# A nanobody against a *Streptomyces* antibiotic biosynthesis monooxygenase

The target is an antibiotic biosynthesis monooxygenase from an unclassified *Streptomyces*; the sequence shown may be one domain of it.

Target sequence: MIIERATFRIRAGEDDAFQGSFREAVRVISDADGLRSVRLARGVEHPGTYLALLEWDSVDDHMRFRSSEYFETWAGLLRPHYAAAPDAEHYAVVVETHPSERHDA

The binder was a nanobody, numbered here sequentially along its chain.

Starting nanobody: EVQLVESGGGLVQPGGSLRLSCAASGGTISTYFMGWFRQAPGKEREFVAAILVSAGLTAYADSVKGRFTISADNSKNTAYLQMNSLKPEDTAVYYCAKDDDWDRRDWGQGTLVTVSS

The site is mostly one helical face of the target. It offers greasy surface at M63 and F71, positive charge at R64, R66 and R79, and negative charge at D60 and E72. The loop from Y82 to P86 borders it, with H90 nearby on a strand. The starting nanobody met this face with CDR1, CDR2, CDR3 and some framework residues. All structures and binding effects here come from a prediction model, not from measurements, and real binding may differ.

## Step 1: A50Y and A59N

Two small CDR2 residues were replaced, A50 by tyrosine and A59 by asparagine. Predicted affinity stayed about level, so the running best was unchanged. A50 had only grazed the target's M63 and S67, whereas Y50 lay against R66 and S67. N59 kept A59's contact with M63, and the binder's D99 gained a salt bridge with R66. The contacts do not explain why these additions brought no benefit.

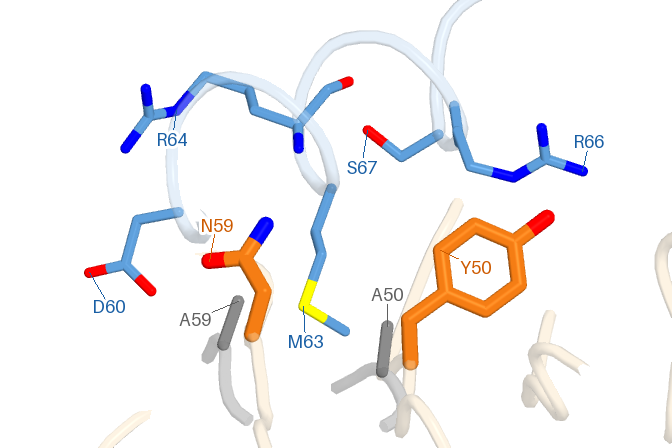
Close-up of A50Y and A59N, with old side chains gray, new ones orange, and the target's D60, M63, R64, R66 and S67 blue. The close-ups each come from a single predicted structure, whose polar contacts are dashed; the text goes by what most predictions agree on, which may be fewer bonds.

## Step 2: D99Q

This substitution exchanged an acid in CDR3 for its neutral, slightly longer relative. The new design was predicted to bind far more tightly and became the running best. D99 had packed against the target's F71. Q99 kept that contact and added hydrogen bonds to R66 and E72, perhaps because an uncharged amide can sit beside both a positive and a negative residue. The whole binder also shifted: F33 reached S67, while D101 lost its salt bridge with R66. The gain may therefore not belong to Q99's own contacts alone.

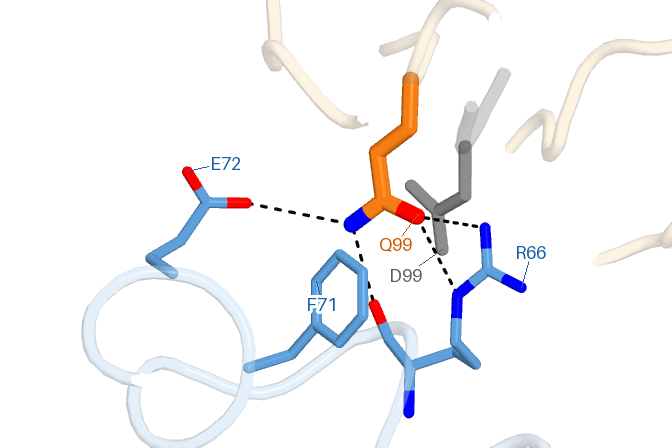
Close-up of D99Q beside the target's R66, F71 and E72.

## Step 3: F33Y and W102Y

Here two aromatic residues, F33 in CDR1 and W102 in CDR3, both became tyrosine. Predicted affinity rose clearly, and the pair was carried forward. F33 had packed on the target's M63, R66 and S67; Y33 stayed on M63 and R66 and formed hydrogen bonds to H62, R66 and H90. Y102 kept W102's packing on Y82, A84 and A85 and its backbone hydrogen bond to R79, then added a side-chain hydrogen bond to the backbone of A85. A likely reason is that tyrosine offers a polar group as well as a ring, though the two substitutions share the credit.

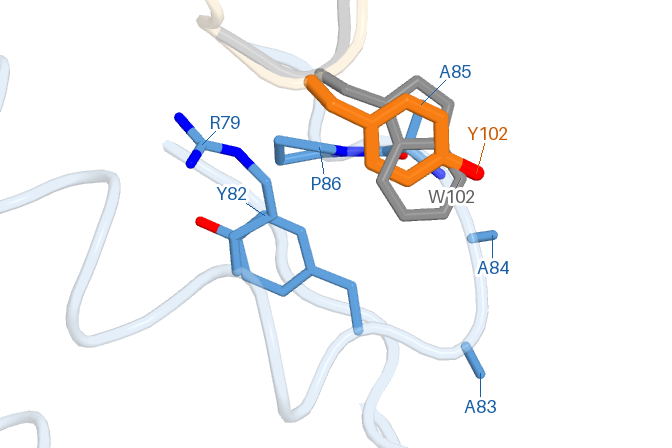
Close-up of W102Y beside the target's R79, Y82, A83, A84, A85 and P86.

## Step 4: Y33A and Y102N

Both tyrosines were now replaced, one by alanine and the other by asparagine. The design was predicted to bind far more weakly, and the running best stayed in place. Y33 had been bonded to H62, R66 and H90, and Y102 had covered R79 and the Y82–A85 loop. With both rings gone, the model could no longer place the binder reliably. Loss of aromatic surface probably contributed, but this step cannot divide the blame.

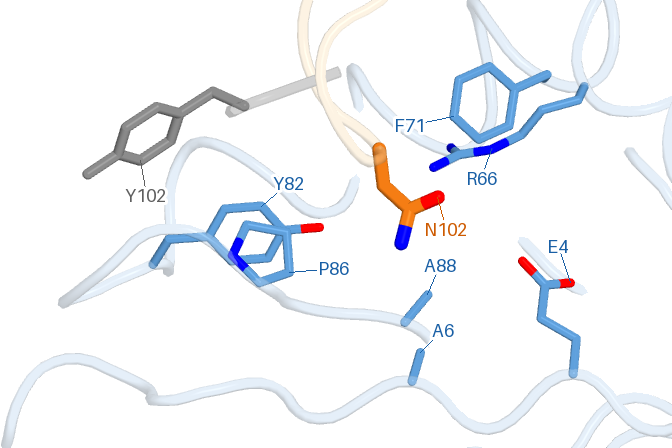
Close-up of Y102N, laid onto the earlier design's pose, near the target's E4, A6, R66, F71, Y82, P86 and A88.

## Step 5: Y33G and R104H

Y33 in CDR1 became glycine, and R104 in CDR3 became histidine. Predicted affinity fell far below the running best, which was kept. Glycine has no side chain to replace Y33's packing on M63 and R66 or its hydrogen bonds. R104 had packed on the target's R79 despite their matching charges, so its own contribution is harder to judge. Again the model gave no dependable placement.

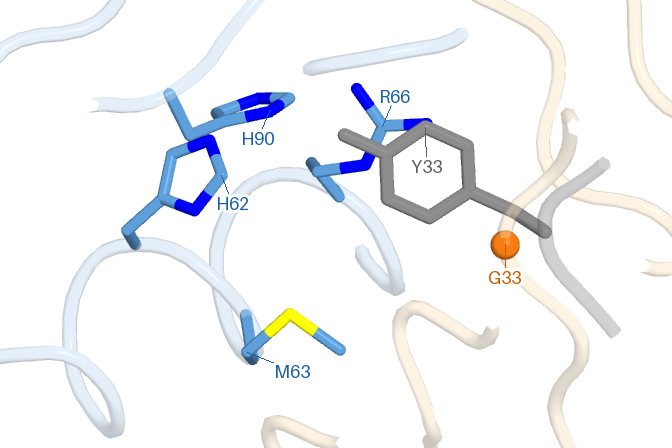
Close-up of Y33G beside the target's H62, M63, R66 and H90.

## Step 6: L52F and Y102A

This step enlarged L52 in CDR2 and trimmed Y102 in CDR3 to alanine. The result was predicted to bind far more weakly and was set aside. F52 kept L52's contact with M63 and also touched H90. A102 retained only the backbone hydrogen bond to R79, losing the packing on R79, Y82, A84 and A85 and the bond to A85. Alanine is probably too small to cover that loop, although L52F was present too.

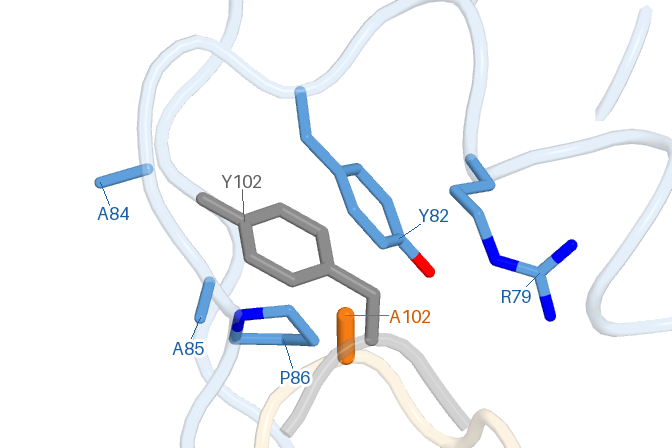
Close-up of Y102A beside the target's R79, Y82, A84, A85 and P86.

## Step 7: Y33P and D103G

Proline took the place of Y33, and glycine that of D103 in CDR3. Much weaker binding was predicted, leaving the running best as it was. P33 still packed on R66 but made none of Y33's hydrogen bonds. D103 had formed a salt bridge with R66, packed on F71 and bonded to R79 through its backbone; G103 merely grazed F71, A75 and R79. Losing a negative charge beside R66 likely hurt, but the two losses came together.

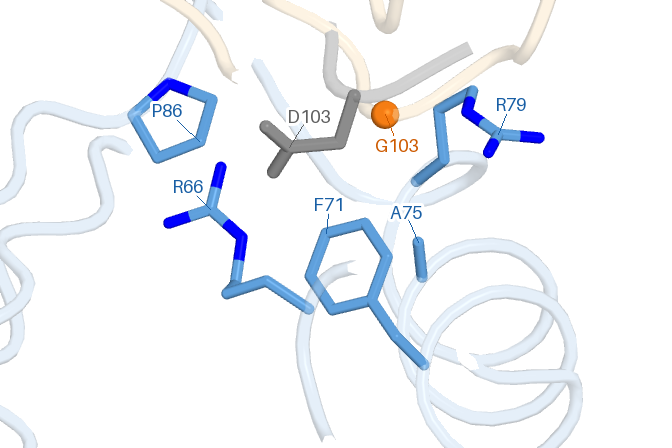
Close-up of D103G beside the target's R66, F71, A75, R79 and P86.

## Step 8: A59Y and R105N

The small A59 in CDR2 became tyrosine, and R105 in CDR3 became asparagine. Predicted affinity dropped severely, so neither was carried forward. A59 had rested on M63. R105 had paired with E72 and hydrogen-bonded to the backbone of R66 and S67. Asparagine carries no charge to pair with E72, a plausible part of the loss, yet the added bulk at 59 may also matter. The model found no placement it could trust.

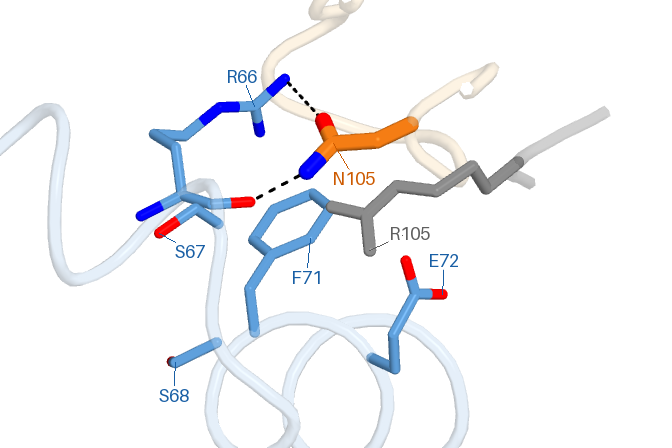
Close-up of R105N beside the target's R66, S67, S68, F71 and E72.

## Step 9: Y102L and R105Y

Two CDR3 residues changed, Y102 to leucine and R105 to tyrosine. The pair was predicted to bind far more weakly, and the running best held. L102 left the Y82–A85 loop to pack on A6, F8, P86 and A88. Y105 still touched S67 and made a backbone hydrogen bond to E72, but the salt bridge was gone. A greasy residue at 102 and an uncharged one at 105 probably could not replace the polar contacts lost.

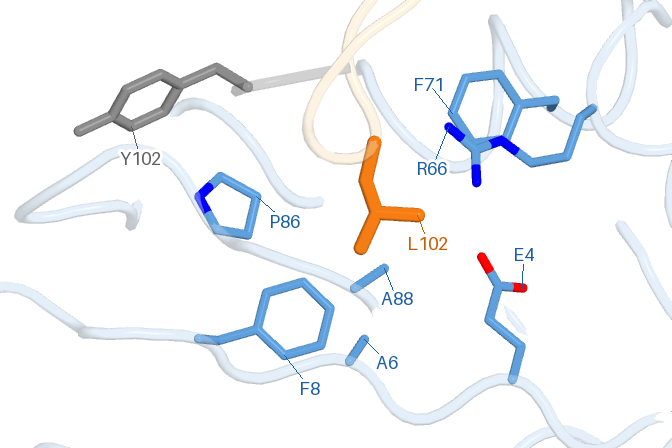
Close-up of Y102L, with the old binder laid onto the new pose, near the target's E4, A6, F8, R66, F71, P86 and A88.

## Step 10: Y33T and D101N

Threonine replaced Y33, and asparagine replaced D101 in CDR3. Predicted affinity fell by a large margin; the running best was retained. D101 had only brushed A85 and P86, whereas Y33 had been a major contact. Threonine keeps a hydroxyl but has no ring, so the missing aromatic surface is the likelier problem. That remains an inference, since the binder's placement was unreliable.

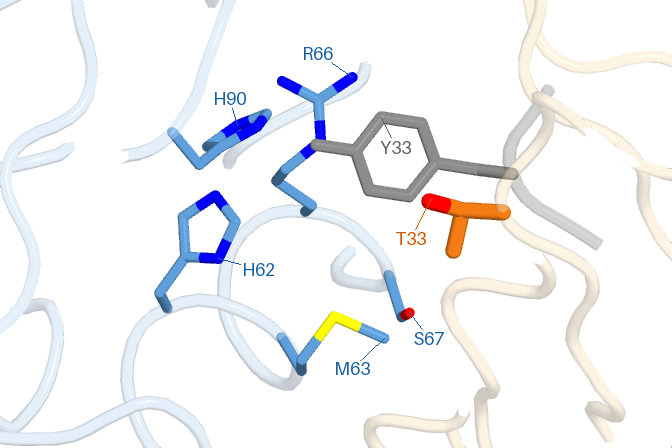
Close-up of Y33T beside the target's H62, M63, R66, S67 and H90.

## Step 11: A50V and Q99Y

A50 in CDR2 became valine, and Q99 in CDR3 became tyrosine. This design was predicted to bind far more weakly and was not kept. V50 packed on M63. Y99 packed on R66 and S67 and hydrogen-bonded to S67, but lost Q99's bond to the backbone of R66. Meanwhile, Y33 lost its hydrogen bonds to H62 and H90. The larger ring at 99 may have disturbed its neighbors, though A50V cannot be excluded.

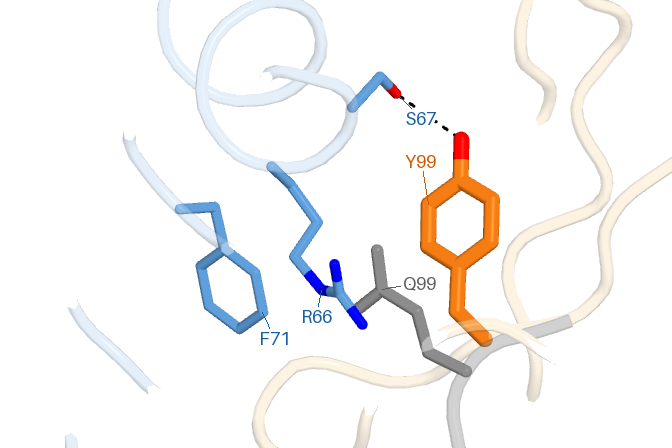
Close-up of Q99Y beside the target's R66, S67 and F71.

## Step 12: L52F

This time L52F was tried by itself. Predicted affinity fell, though less than when Y102A accompanied it, and L52 stayed. F52 again touched both M63 and H90, but the neighboring L57 lost its contact with M63. The larger ring may have displaced that neighbor. The comparison also suggests that Y102A added a cost of its own, at least alongside F52.

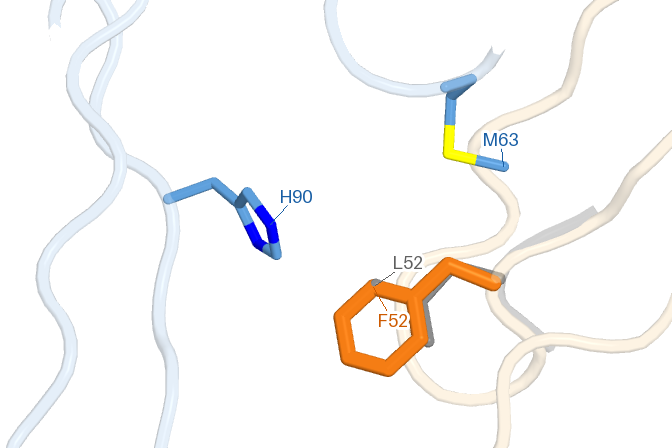
Close-up of L52F beside the target's M63 and H90.

## Step 13: Y33F and R105I

Y33 became phenylalanine, and R105 became isoleucine. The model predicted far weaker binding, so the running best did not change. F33 preserved the ring but not the hydroxyl that allowed hydrogen bonds to H62, R66 and H90. I105 could not form a salt bridge with E72. Both losses of polarity are plausible causes, but they cannot be separated, and no trustworthy placement emerged.

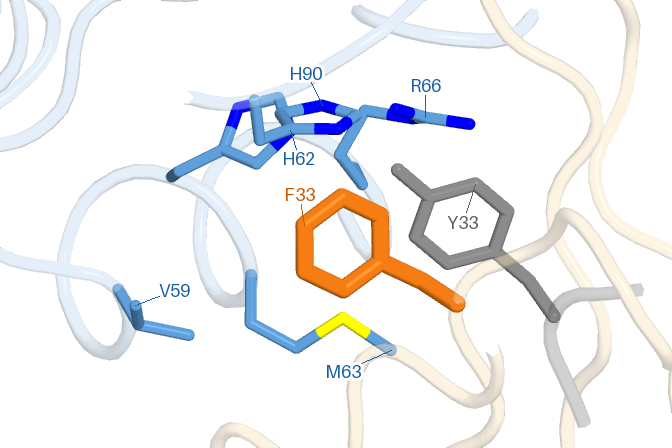
Close-up of Y33F beside the target's V59, H62, M63, R66 and H90.

## Step 14: L52M

L52 was exchanged for methionine, another greasy residue of similar size. The design was predicted to bind more weakly, and leucine was retained. M52 kept the contact with M63 and added one with H90, while D101 came to pack on A85. Nothing in these contacts accounts for the fall.

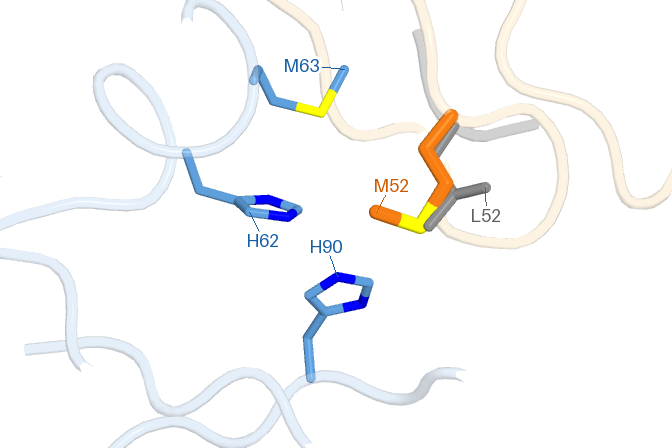
Close-up of L52M beside the target's H62, M63 and H90.

## Step 15: T58I and Q99D

T58 in CDR2 became isoleucine, and Q99 returned to aspartate. Predicted affinity rose clearly, making this the running best. I58 grazed V59, D60 and M63 just as T58 had. D99 exchanged Q99's hydrogen bond to the backbone of R66 for a salt bridge with R66, a natural match of opposite charges. Y33 moved too, giving up H62, M63 and H90 for packing and a hydrogen bond at S67. The gain belongs to the pair.

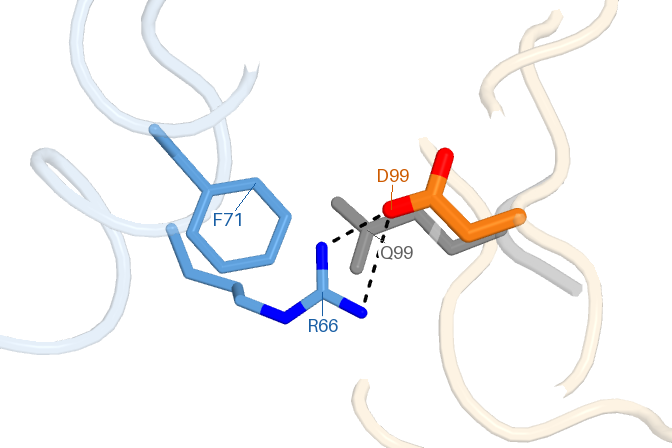
Close-up of Q99D beside the target's R66 and F71.

## Step 16: Y33Q and D99Q

Glutamine was placed at both 33 and 99. Much weaker binding was predicted, and the running best was kept. Q33 hydrogen-bonded to R66 and S67 and packed on M63, so polarity alone apparently did not replace tyrosine's ring. Q99 recovered the bond to the backbone of R66 and packed on F71, but gave up D99's salt bridge. Either change could have contributed.

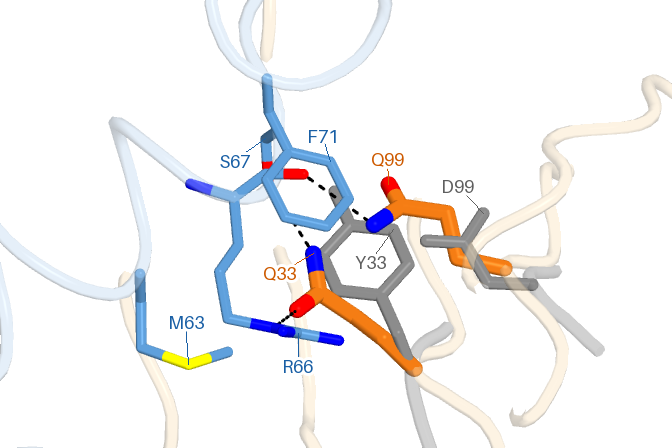
Close-up of Y33Q and D99Q beside the target's M63, R66, S67 and F71.

## Step 17: I58P

I58 alone was replaced by proline. Predicted affinity fell sharply, and isoleucine stayed. P58 grazed only D60, but the larger changes were next door: L57 lost M63 and H90, and Y60 lost its backbone hydrogen bond to R64. Proline's rigidity probably disturbed this stretch of the binder.

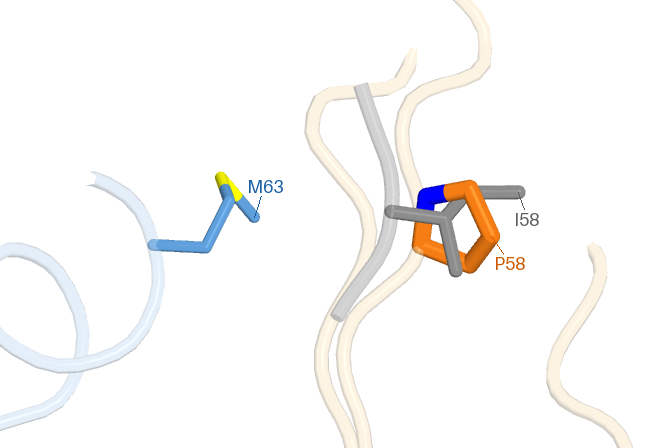
Close-up of I58P beside the target's M63.

## The best design and what this target wants

The best design was the one from step 15, predicted to bind far more tightly than the start. It differed by F33Y, T58I and W102Y, with aspartate back at 99.

Final nanobody: EVQLVESGGGLVQPGGSLRLSCAASGGTISTYYMGWFRQAPGKEREFVAAILVSAGLIAYADSVKGRFTISADNSKNTAYLQMNSLKPEDTAVYYCAKDDDYDRRDWGQGTLVTVSS

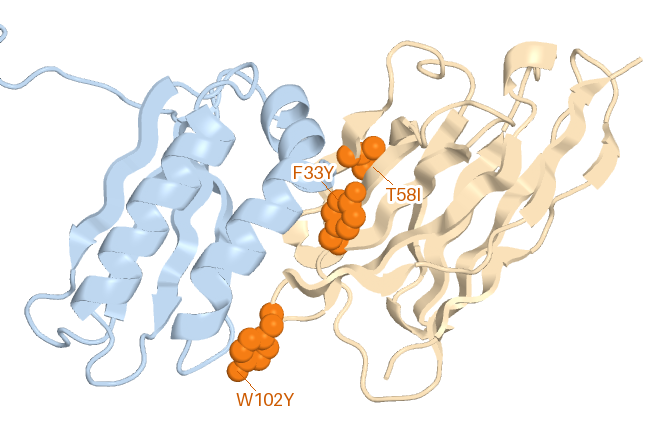
The whole final complex, with the target pale blue, the binder pale orange, and side chains that differ from the start shown as orange spheres.

The predictions favored a binder that combines aromatic rings, polar groups and well-placed charges. At 33, tyrosine's ring and hydroxyl together served best: alanine, glycine, proline, threonine, phenylalanine and glutamine all appeared in much weaker designs, though always beside another substitution. At 102, tyrosine suited R79 and the Y82–A85 loop; asparagine, alanine and leucine did not take its place successfully, and alanine has the clearest case against it.

Charge mattered along the helix. Acids at 99 and 103 faced R66, and arginine at 105 paired with E72. The evidence favors keeping 103 and 105, but their replacements were never tested alone. Position 99 depended on its surroundings: glutamine helped early, aspartate did well later with I58, and tyrosine accompanied a large loss.

In CDR2, the predictions favored leucine at 52, since phenylalanine and methionine each weakened binding alone despite touching more of the target. A flexible, greasy residue suited 58, where proline was costly. The small A59 fitted against M63; asparagine was tolerated there alongside A50Y, while tyrosine came with a severe loss. Above all, a new contact was no guarantee of tighter predicted binding, particularly when it disturbed neighbors already in place.